How a Helical Minibinder Meets a Phosphatase: Substitutions at the Interface

The target is a low molecular weight phosphatase family protein from Arachnia propionica, possibly one domain of it. The binder is a 63-residue minibinder. Each mutant carries two substitutions and is compared with the running best, the design that all new substitutions are made on. Structures and outcomes alike are computed, not measured: a model predicts each complex and rates its interface.

Target sequence: MPSVLFVCSRNSGKSQMAAALLRSRSGGRVDVYSAGTRPGPAVNEEARASLARLGVVLGNERPTLLDPELLADVDRVVVLGYEAVVAPVPGMKGTIEAWHLDEPSAHGIQGETRMDLIRDELDDRVAGLIKELGVEDLQIDEEEDEPTVVITPSSRCRSGS
Starting binder sequence: SLEKIMQRLEWMAMQDMLFHKLDLIKENGEDLSKFDIKDLTEEDMKVYKIFLYIYIYIYIKNQ

The starting design lays its first helix along the target. Binder W11 sits against target L66, P68, L71, A87 and V89, and its side chain hydrogen-bonds to the backbone of A87. Nearby, binder R8 forms a salt bridge with target D67 and rests on P68. Binder Q15 uses its side chain to hydrogen-bond to the backbone of target V85 and A87, while M14 and L18 add greasy contact there. Further along, binder F19 meets target T37, R38 and V85, L22 meets E83 and V85, and D23 pairs with R38. In the loop after the helix, binder L32 and S33 touch target Y82, and F35 touches V85.

1. Q: What does R8K + L18F do, with both substitutions in the first helix?
A: Predicted affinity is essentially unchanged, so the running best stays as it is. K8 keeps the positive charge but loses the modelled salt bridge with target D67 and only grazes P68. F18 still covers V85 and A87 and also reaches V86. Perhaps the added aromatic contact offsets the weaker one at position 8, though the pair can't be separated.

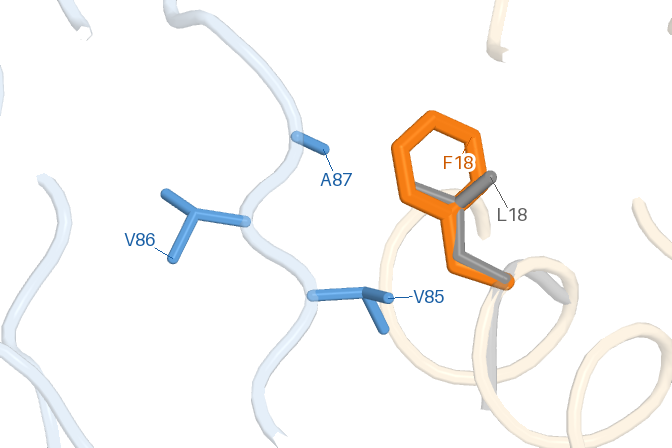
Close-up of L18F, with the old binder side chain in gray, the new one in orange and target residues V85, V86 and A87 in blue. The close-ups each come from a single predicted structure, whose polar contacts are dashed; only those that persist from model to model count as bonds in the text.

2. Q: How does the complex respond to Q15L + L22S, one polar-to-greasy swap and one greasy-to-polar swap in the helix?
A: The mutant is predicted to bind much worse, and the running best is kept. Q15 had hydrogen-bonded to the backbone of target V85 and A87, and L22 had covered E83 and V85. The model no longer places the binder with confidence, so the new contacts can't be read. A likely reason is that leucine can't replace glutamine's hydrogen bonds, while serine offers little greasy surface.

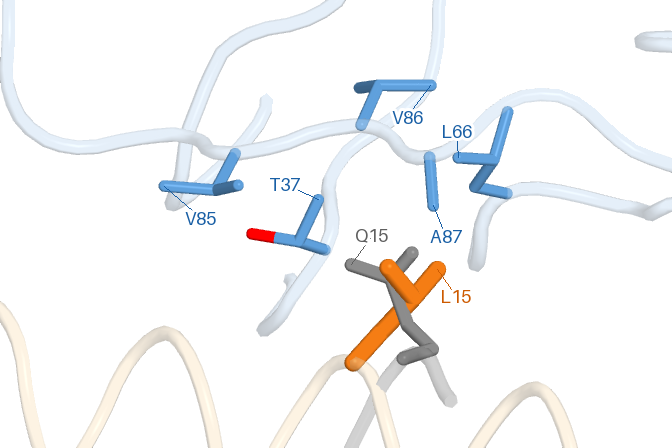
Close-up of Q15L, with target residues T37, L66, V85, V86 and A87.

3. Q: What follows from W11V + L22Y, which shrinks one helix side chain and enlarges another?
A: Predicted affinity falls sharply; the mutant is not carried forward. W11 had spanned target L66, P68, L71, A87 and V89 and hydrogen-bonded to the backbone of A87. No trustworthy placement emerges for the mutant. Valine is probably too small to fill tryptophan's place, and it has no side-chain hydrogen bond to give, but Y22 may share the blame.

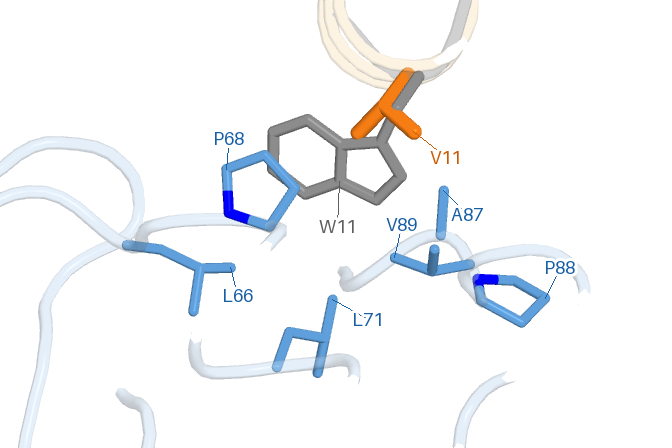
Close-up of W11V, laid onto the earlier design's pose, with target residues L66, P68, L71, A87, P88 and V89.

4. Q: Can W11L + L32N, a helix substitution paired with a loop one, hold the complex together?
A: It is predicted to destabilize the complex severely, and the running best remains. The old W11 contacts on the target's L66-to-V89 surface, and L32's contact with Y82, can't be confirmed in the mutant because its modelled position is unreliable. Leucine is greasy but smaller than tryptophan and can't hydrogen-bond through its side chain, which may matter here; asparagine's part is unresolved.

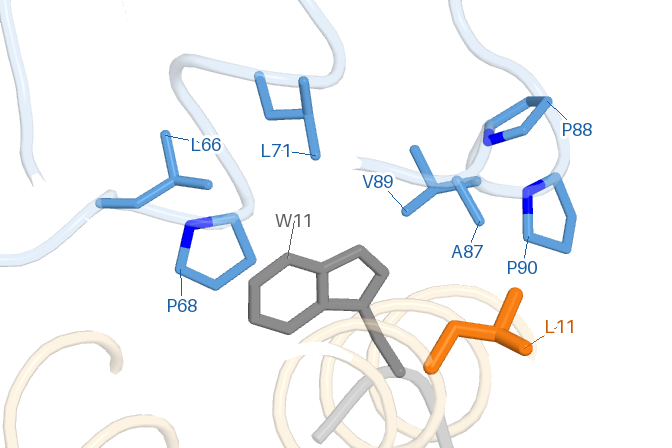
Close-up of W11L, with target residues L66, P68, L71, A87, P88, V89 and P90.

5. Q: What is the effect of H20Y + I37M, the first in the helix and the second in the loop?
A: Predicted binding is improved, and this mutant becomes the running best. Neither H20 nor Y20 holds a steady contact with the target. At position 37, isoleucine only brushed target V86 and P88, whereas methionine settles against V85 and A87. Methionine's longer, flexible greasy chain may account for that firmer contact, though Y20 could also contribute to the gain.

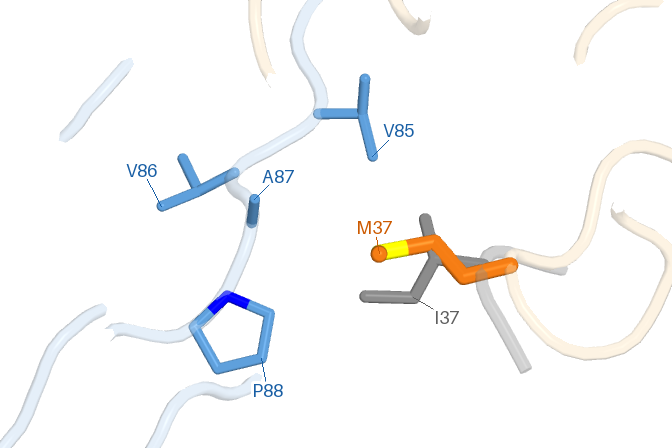
Close-up of I37M, with target residues V85, V86, A87 and P88.

6. Q: How does Q15N + F19I fare, two substitutions that each shorten a helix side chain?
A: The mutant is superior by the score and is carried forward as the running best. N15 gives up the hydrogen bonds to the backbone of target V85 and A87, leaving only light touches on T37 and V85. F19 had rested on R38 in the previous best; I19 reaches both T37 and R38. The compact isoleucine may suit this spot better, but the contacts don't show why the loss at position 15 is tolerated.

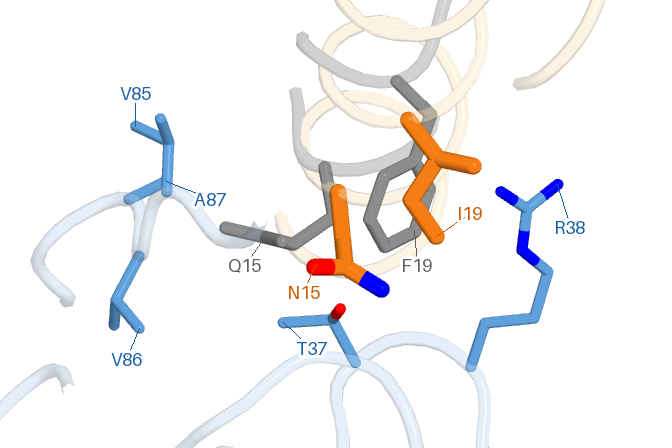
Close-up of Q15N and F19I, with target residues T37, R38, V85, V86 and A87.

7. Q: Does W11Y + S33Y, which puts a tyrosine in the helix and another in the loop, suit the target?
A: Predicted binding is greatly reduced, and the running best stands. W11 had its broad greasy contact and its hydrogen bond to A87's backbone, and S33 touched target Y82. The mutant's pose is too uncertain to say what replaces them. Tyrosine is aromatic, yet smaller than tryptophan, so aromaticity alone may not be enough at position 11; a bulky Y33 could also interfere.

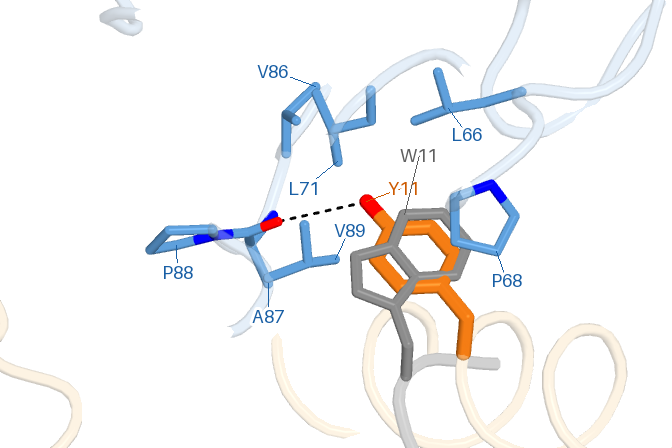
Close-up of W11Y, with target residues L66, P68, L71, V86, A87, P88 and V89.

8. Q: What happens with I19D + L32P, a new negative charge in the helix and a proline in the loop?
A: The mutant is much inferior by the score and is set aside. D19 keeps contact with target R38 but loses T37, and P32 keeps Y82 but loses E83. N15 even gains a side-chain hydrogen bond to the backbone of A87. An acid beside R38 looks favorable on charge, so these contacts don't fully explain so large a drop.

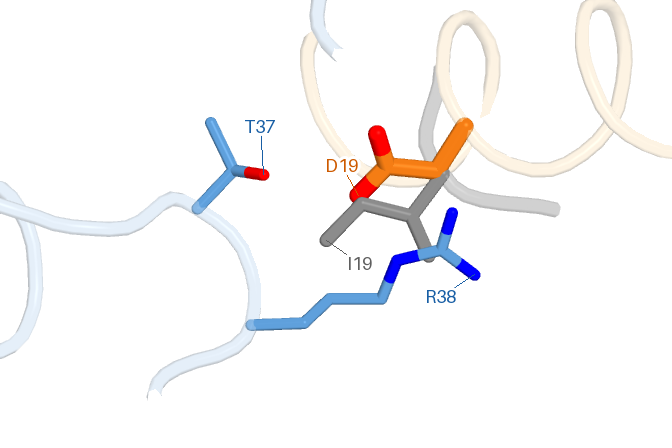
Close-up of I19D, with target residues T37 and R38.

9. Q: What does N15A + L22F change, trimming one helix side chain and enlarging another?
A: It is predicted to bind far worse, leaving the running best in place. The binder shifts to a different pose. There, A15 has no steady contact in place of N15's light touches on target T37 and V85, and F22 loses the contact L22 had with A84 and V85. Phenylalanine's extra bulk may not fit the original arrangement, though the pair leaves this open.

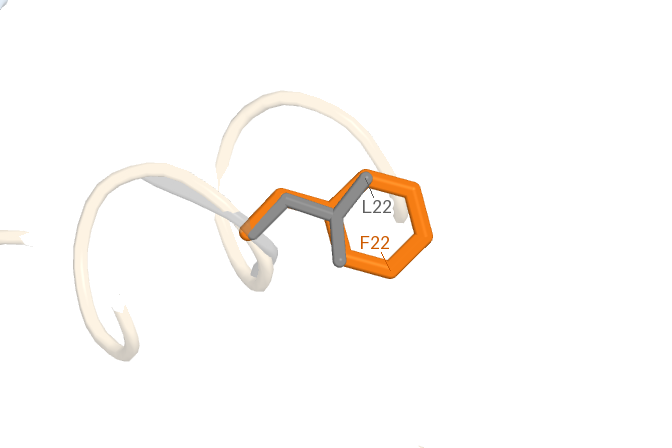
Close-up of L22F, with the old binder laid onto the new pose and no target residue near enough to be drawn.

10. Q: How does R8E + S33P, a charge reversal in the helix and a proline in the loop, affect the complex?
A: Predicted affinity drops heavily, and the mutant is rejected. R8 had formed a salt bridge with target D67 and rested on P68, while S33 touched Y82. The model offers no dependable pose to show what follows. Placing a negative glutamate near negative D67 probably costs binding, although P33 may add its own harm.

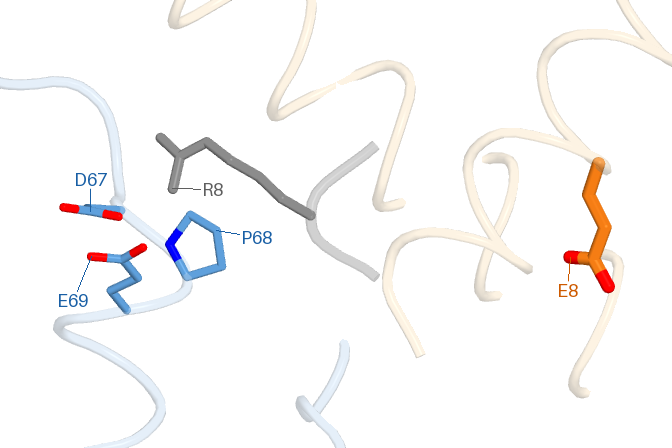
Close-up of R8E, laid onto the earlier design's pose, with target residues D67, P68 and E69.

11. Q: What comes of L22F + K26R, a larger greasy side chain and a swap of one positive charge for another, both in the helix?
A: The mutant is predicted to destabilize the complex strongly, so the running best is unchanged. Before, L22 lay against target A84 and V85, and K26 formed a salt bridge with E83. Neither contact can be traced in the mutant, whose placement is doubtful. Since arginine keeps the positive charge, the bulkier F22 is the likelier problem, but that isn't isolated.

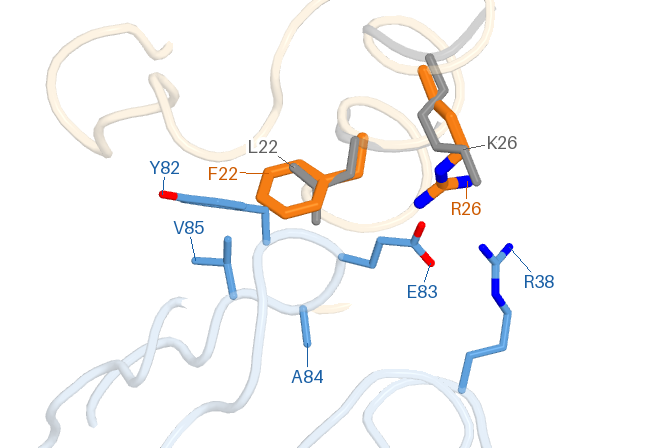
Close-up of L22F and K26R, laid onto the earlier design's pose, with target residues R38, Y82, E83, A84 and V85.

12. Q: What does N15Q + D16S bring, lengthening one helix side chain and removing a charge next to it?
A: Predicted affinity rises, and the mutant becomes the running best. Q15 restores the side-chain hydrogen bonds to the backbone of target V85 and A87, where N15 had only light contact. Position 16 has no steady target contact before or after. Elsewhere, F35 loses its contact with V85 and M37 its contact with A87. Glutamine's extra length plausibly helps it reach, though D16S may also contribute.

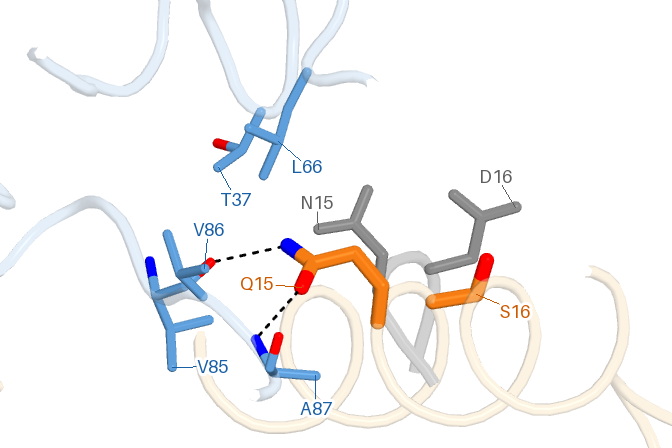
Close-up of N15Q and D16S, with target residues T37, L66, V85, V86 and A87.

13. Q: Does R8Y + F35Y, one tyrosine in the helix and one in the loop, improve the fit?
A: No; predicted binding is much worse, and the mutant is dropped. Y8 lies on target P68 and E69 but can't keep R8's salt bridge with D67. Y35 loses even the slight touch F35 had on V85, and I19 no longer meets T37. The lost charge pairing at position 8 is a reasonable suspect.

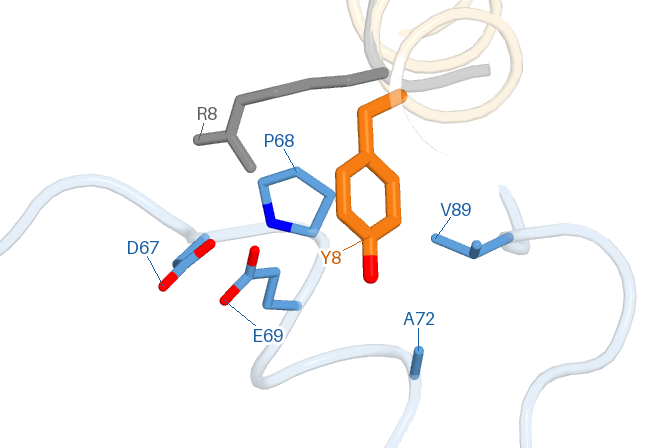
Close-up of R8Y, with target residues D67, P68, E69, A72 and V89.

14. Q: How does W11V + F35Y behave, with valine in the helix and tyrosine in the loop?
A: It is far inferior by the score, and the running best holds. This time the pose can be read: V11 keeps contact with target P68 and V89 but loses L66, L71, A87 and the hydrogen bond to A87's backbone. R8 also loses P68, and Y35 has no steady contact. Valine seems too small to cover this surface.

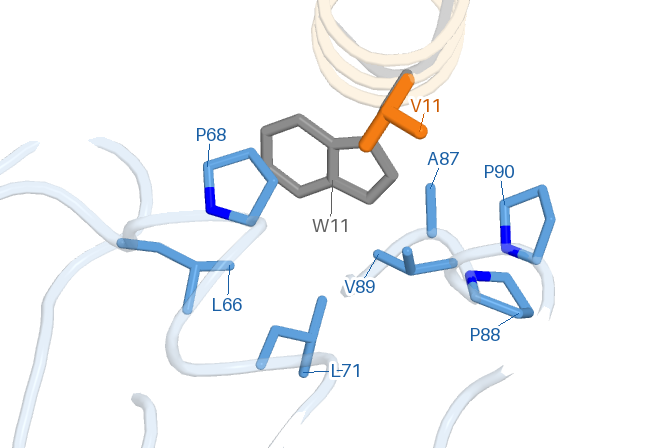
Close-up of W11V, with target residues L66, P68, L71, A87, P88, V89 and P90.

15. Q: What is the result of L18S + L32I, a polar swap in the helix and a greasy-for-greasy one in the loop?
A: The mutant is predicted to bind worse, and it is not kept. S18 retains target V85 but loses A87, while I32 keeps both Y82 and E83. L22 trades A84 and V85 for E83, even as F35 regains V85 and M37 regains A87. Small, polar serine probably gives too little greasy contact at position 18.

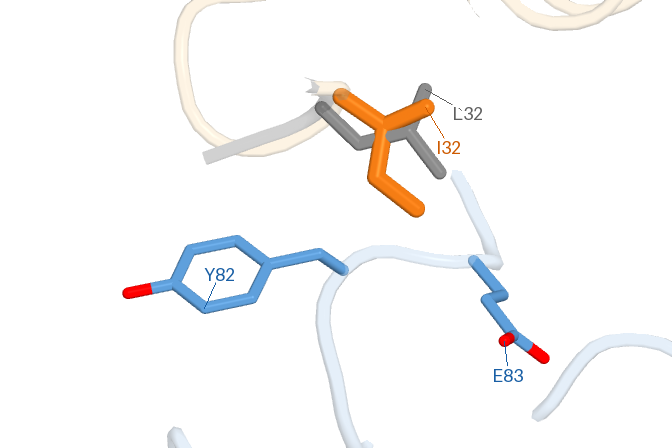
Close-up of L32I, with target residues Y82 and E83.

16. Q: What happens with W11M + D23N, which replaces an aromatic ring and removes a charge within the helix?
A: Predicted binding suffers a large loss, and the running best stays. W11's wide contact and hydrogen bond, and D23's salt bridge with target R38, give way to a complex the model can't position reliably. Neutral asparagine can't form that salt bridge, and methionine lacks tryptophan's ring, so either change could be responsible.

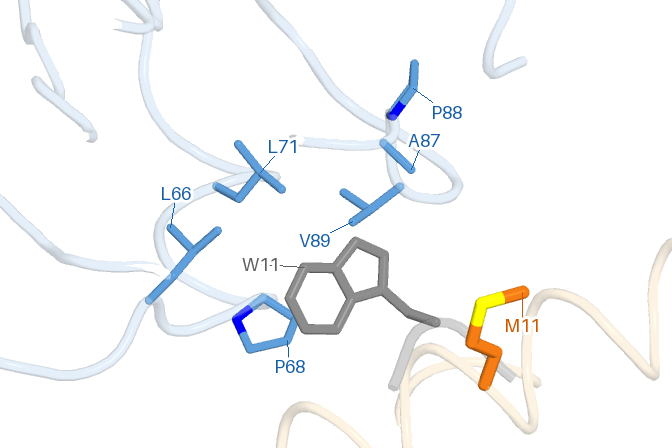
Close-up of W11M, with target residues L66, P68, L71, A87, P88 and V89.

17. Q: Can W11I + S33I, isoleucine in both the helix and the loop, support the interface?
A: The complex is predicted to be much less stable, and the mutant is discarded. W11's contacts across target L66, P68, L71, A87 and V89, and S33's touch on Y82, are not recovered in any pose the model trusts. Isoleucine is greasy but lacks tryptophan's size and hydrogen bond, a probable weakness, with I33's effect unknown.

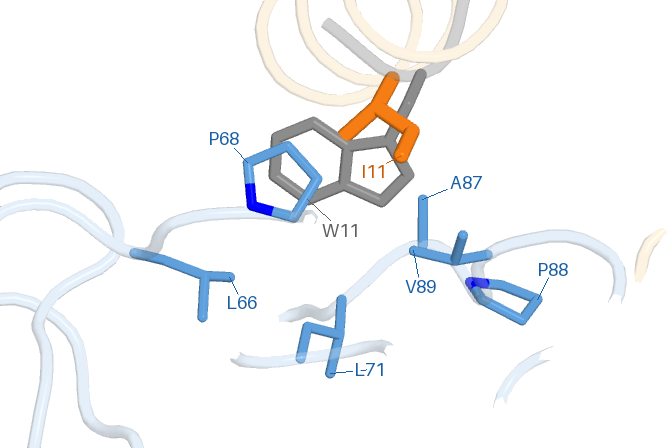
Close-up of W11I, laid onto the earlier design's pose, with target residues L66, P68, L71, A87, P88 and V89.

The overall best is the mutant from paragraph 12. Relative to the start it carries D16S + F19I + H20Y + I37M, with glutamine back at position 15, and its predicted affinity is far higher.

Final binder sequence: SLEKIMQRLEWMAMQSMLIYKLDLIKENGEDLSKFDMKDLTEEDMKVYKIFLYIYIYIYIKNQ

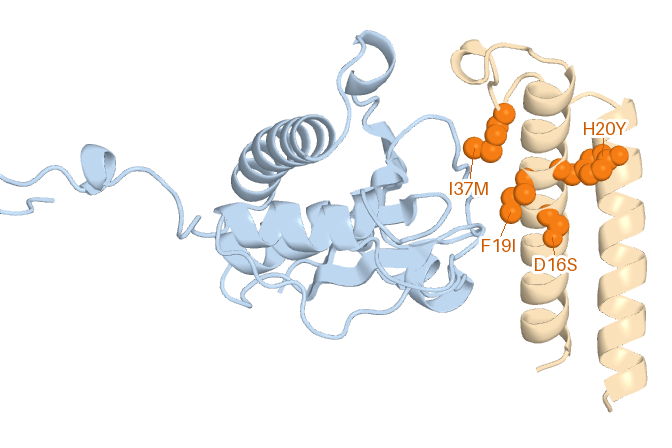
The whole final complex, with the target in pale blue, the binder in pale orange and the side chains that differ from the start as orange spheres.

What does this target want from a binder? The predictions favor a helix whose W11 covers target L66, P68, L71, A87 and V89 while hydrogen-bonding to A87's backbone. Valine, leucine, isoleucine, methionine and tyrosine all fare far worse there, though always alongside a second substitution.

At position 8, a positive side chain suits target D67: lysine with L18F is about even, while glutamate and tyrosine fall in much worse pairs. At position 15, glutamine's side chain can hydrogen-bond to the backbone of V85 and A87. Asparagine appears in one improved pair, so those bonds are helpful rather than proven essential.

Positions 18 and 22 favor greasy side chains near V85. Phenylalanine is tolerated at 18, but at 22 serine, tyrosine and phenylalanine all appear in failed pairs, so leucine is the safer choice. Position 19 favors compact isoleucine beside T37 over aspartate. D23 and K26 offer charge pairing with R38 and E83, but their substitutions were never tested alone. In the loop, methionine at 37 adds greasy contact, and leucine at 32 and serine at 33 are best left alone, with the same doubt.

The main things to avoid are shrinking W11, putting a negative charge at position 8 and adding bulk at position 22. The gains linked to Y20 and S16 have no steady contact to explain them, so they are weaker lessons.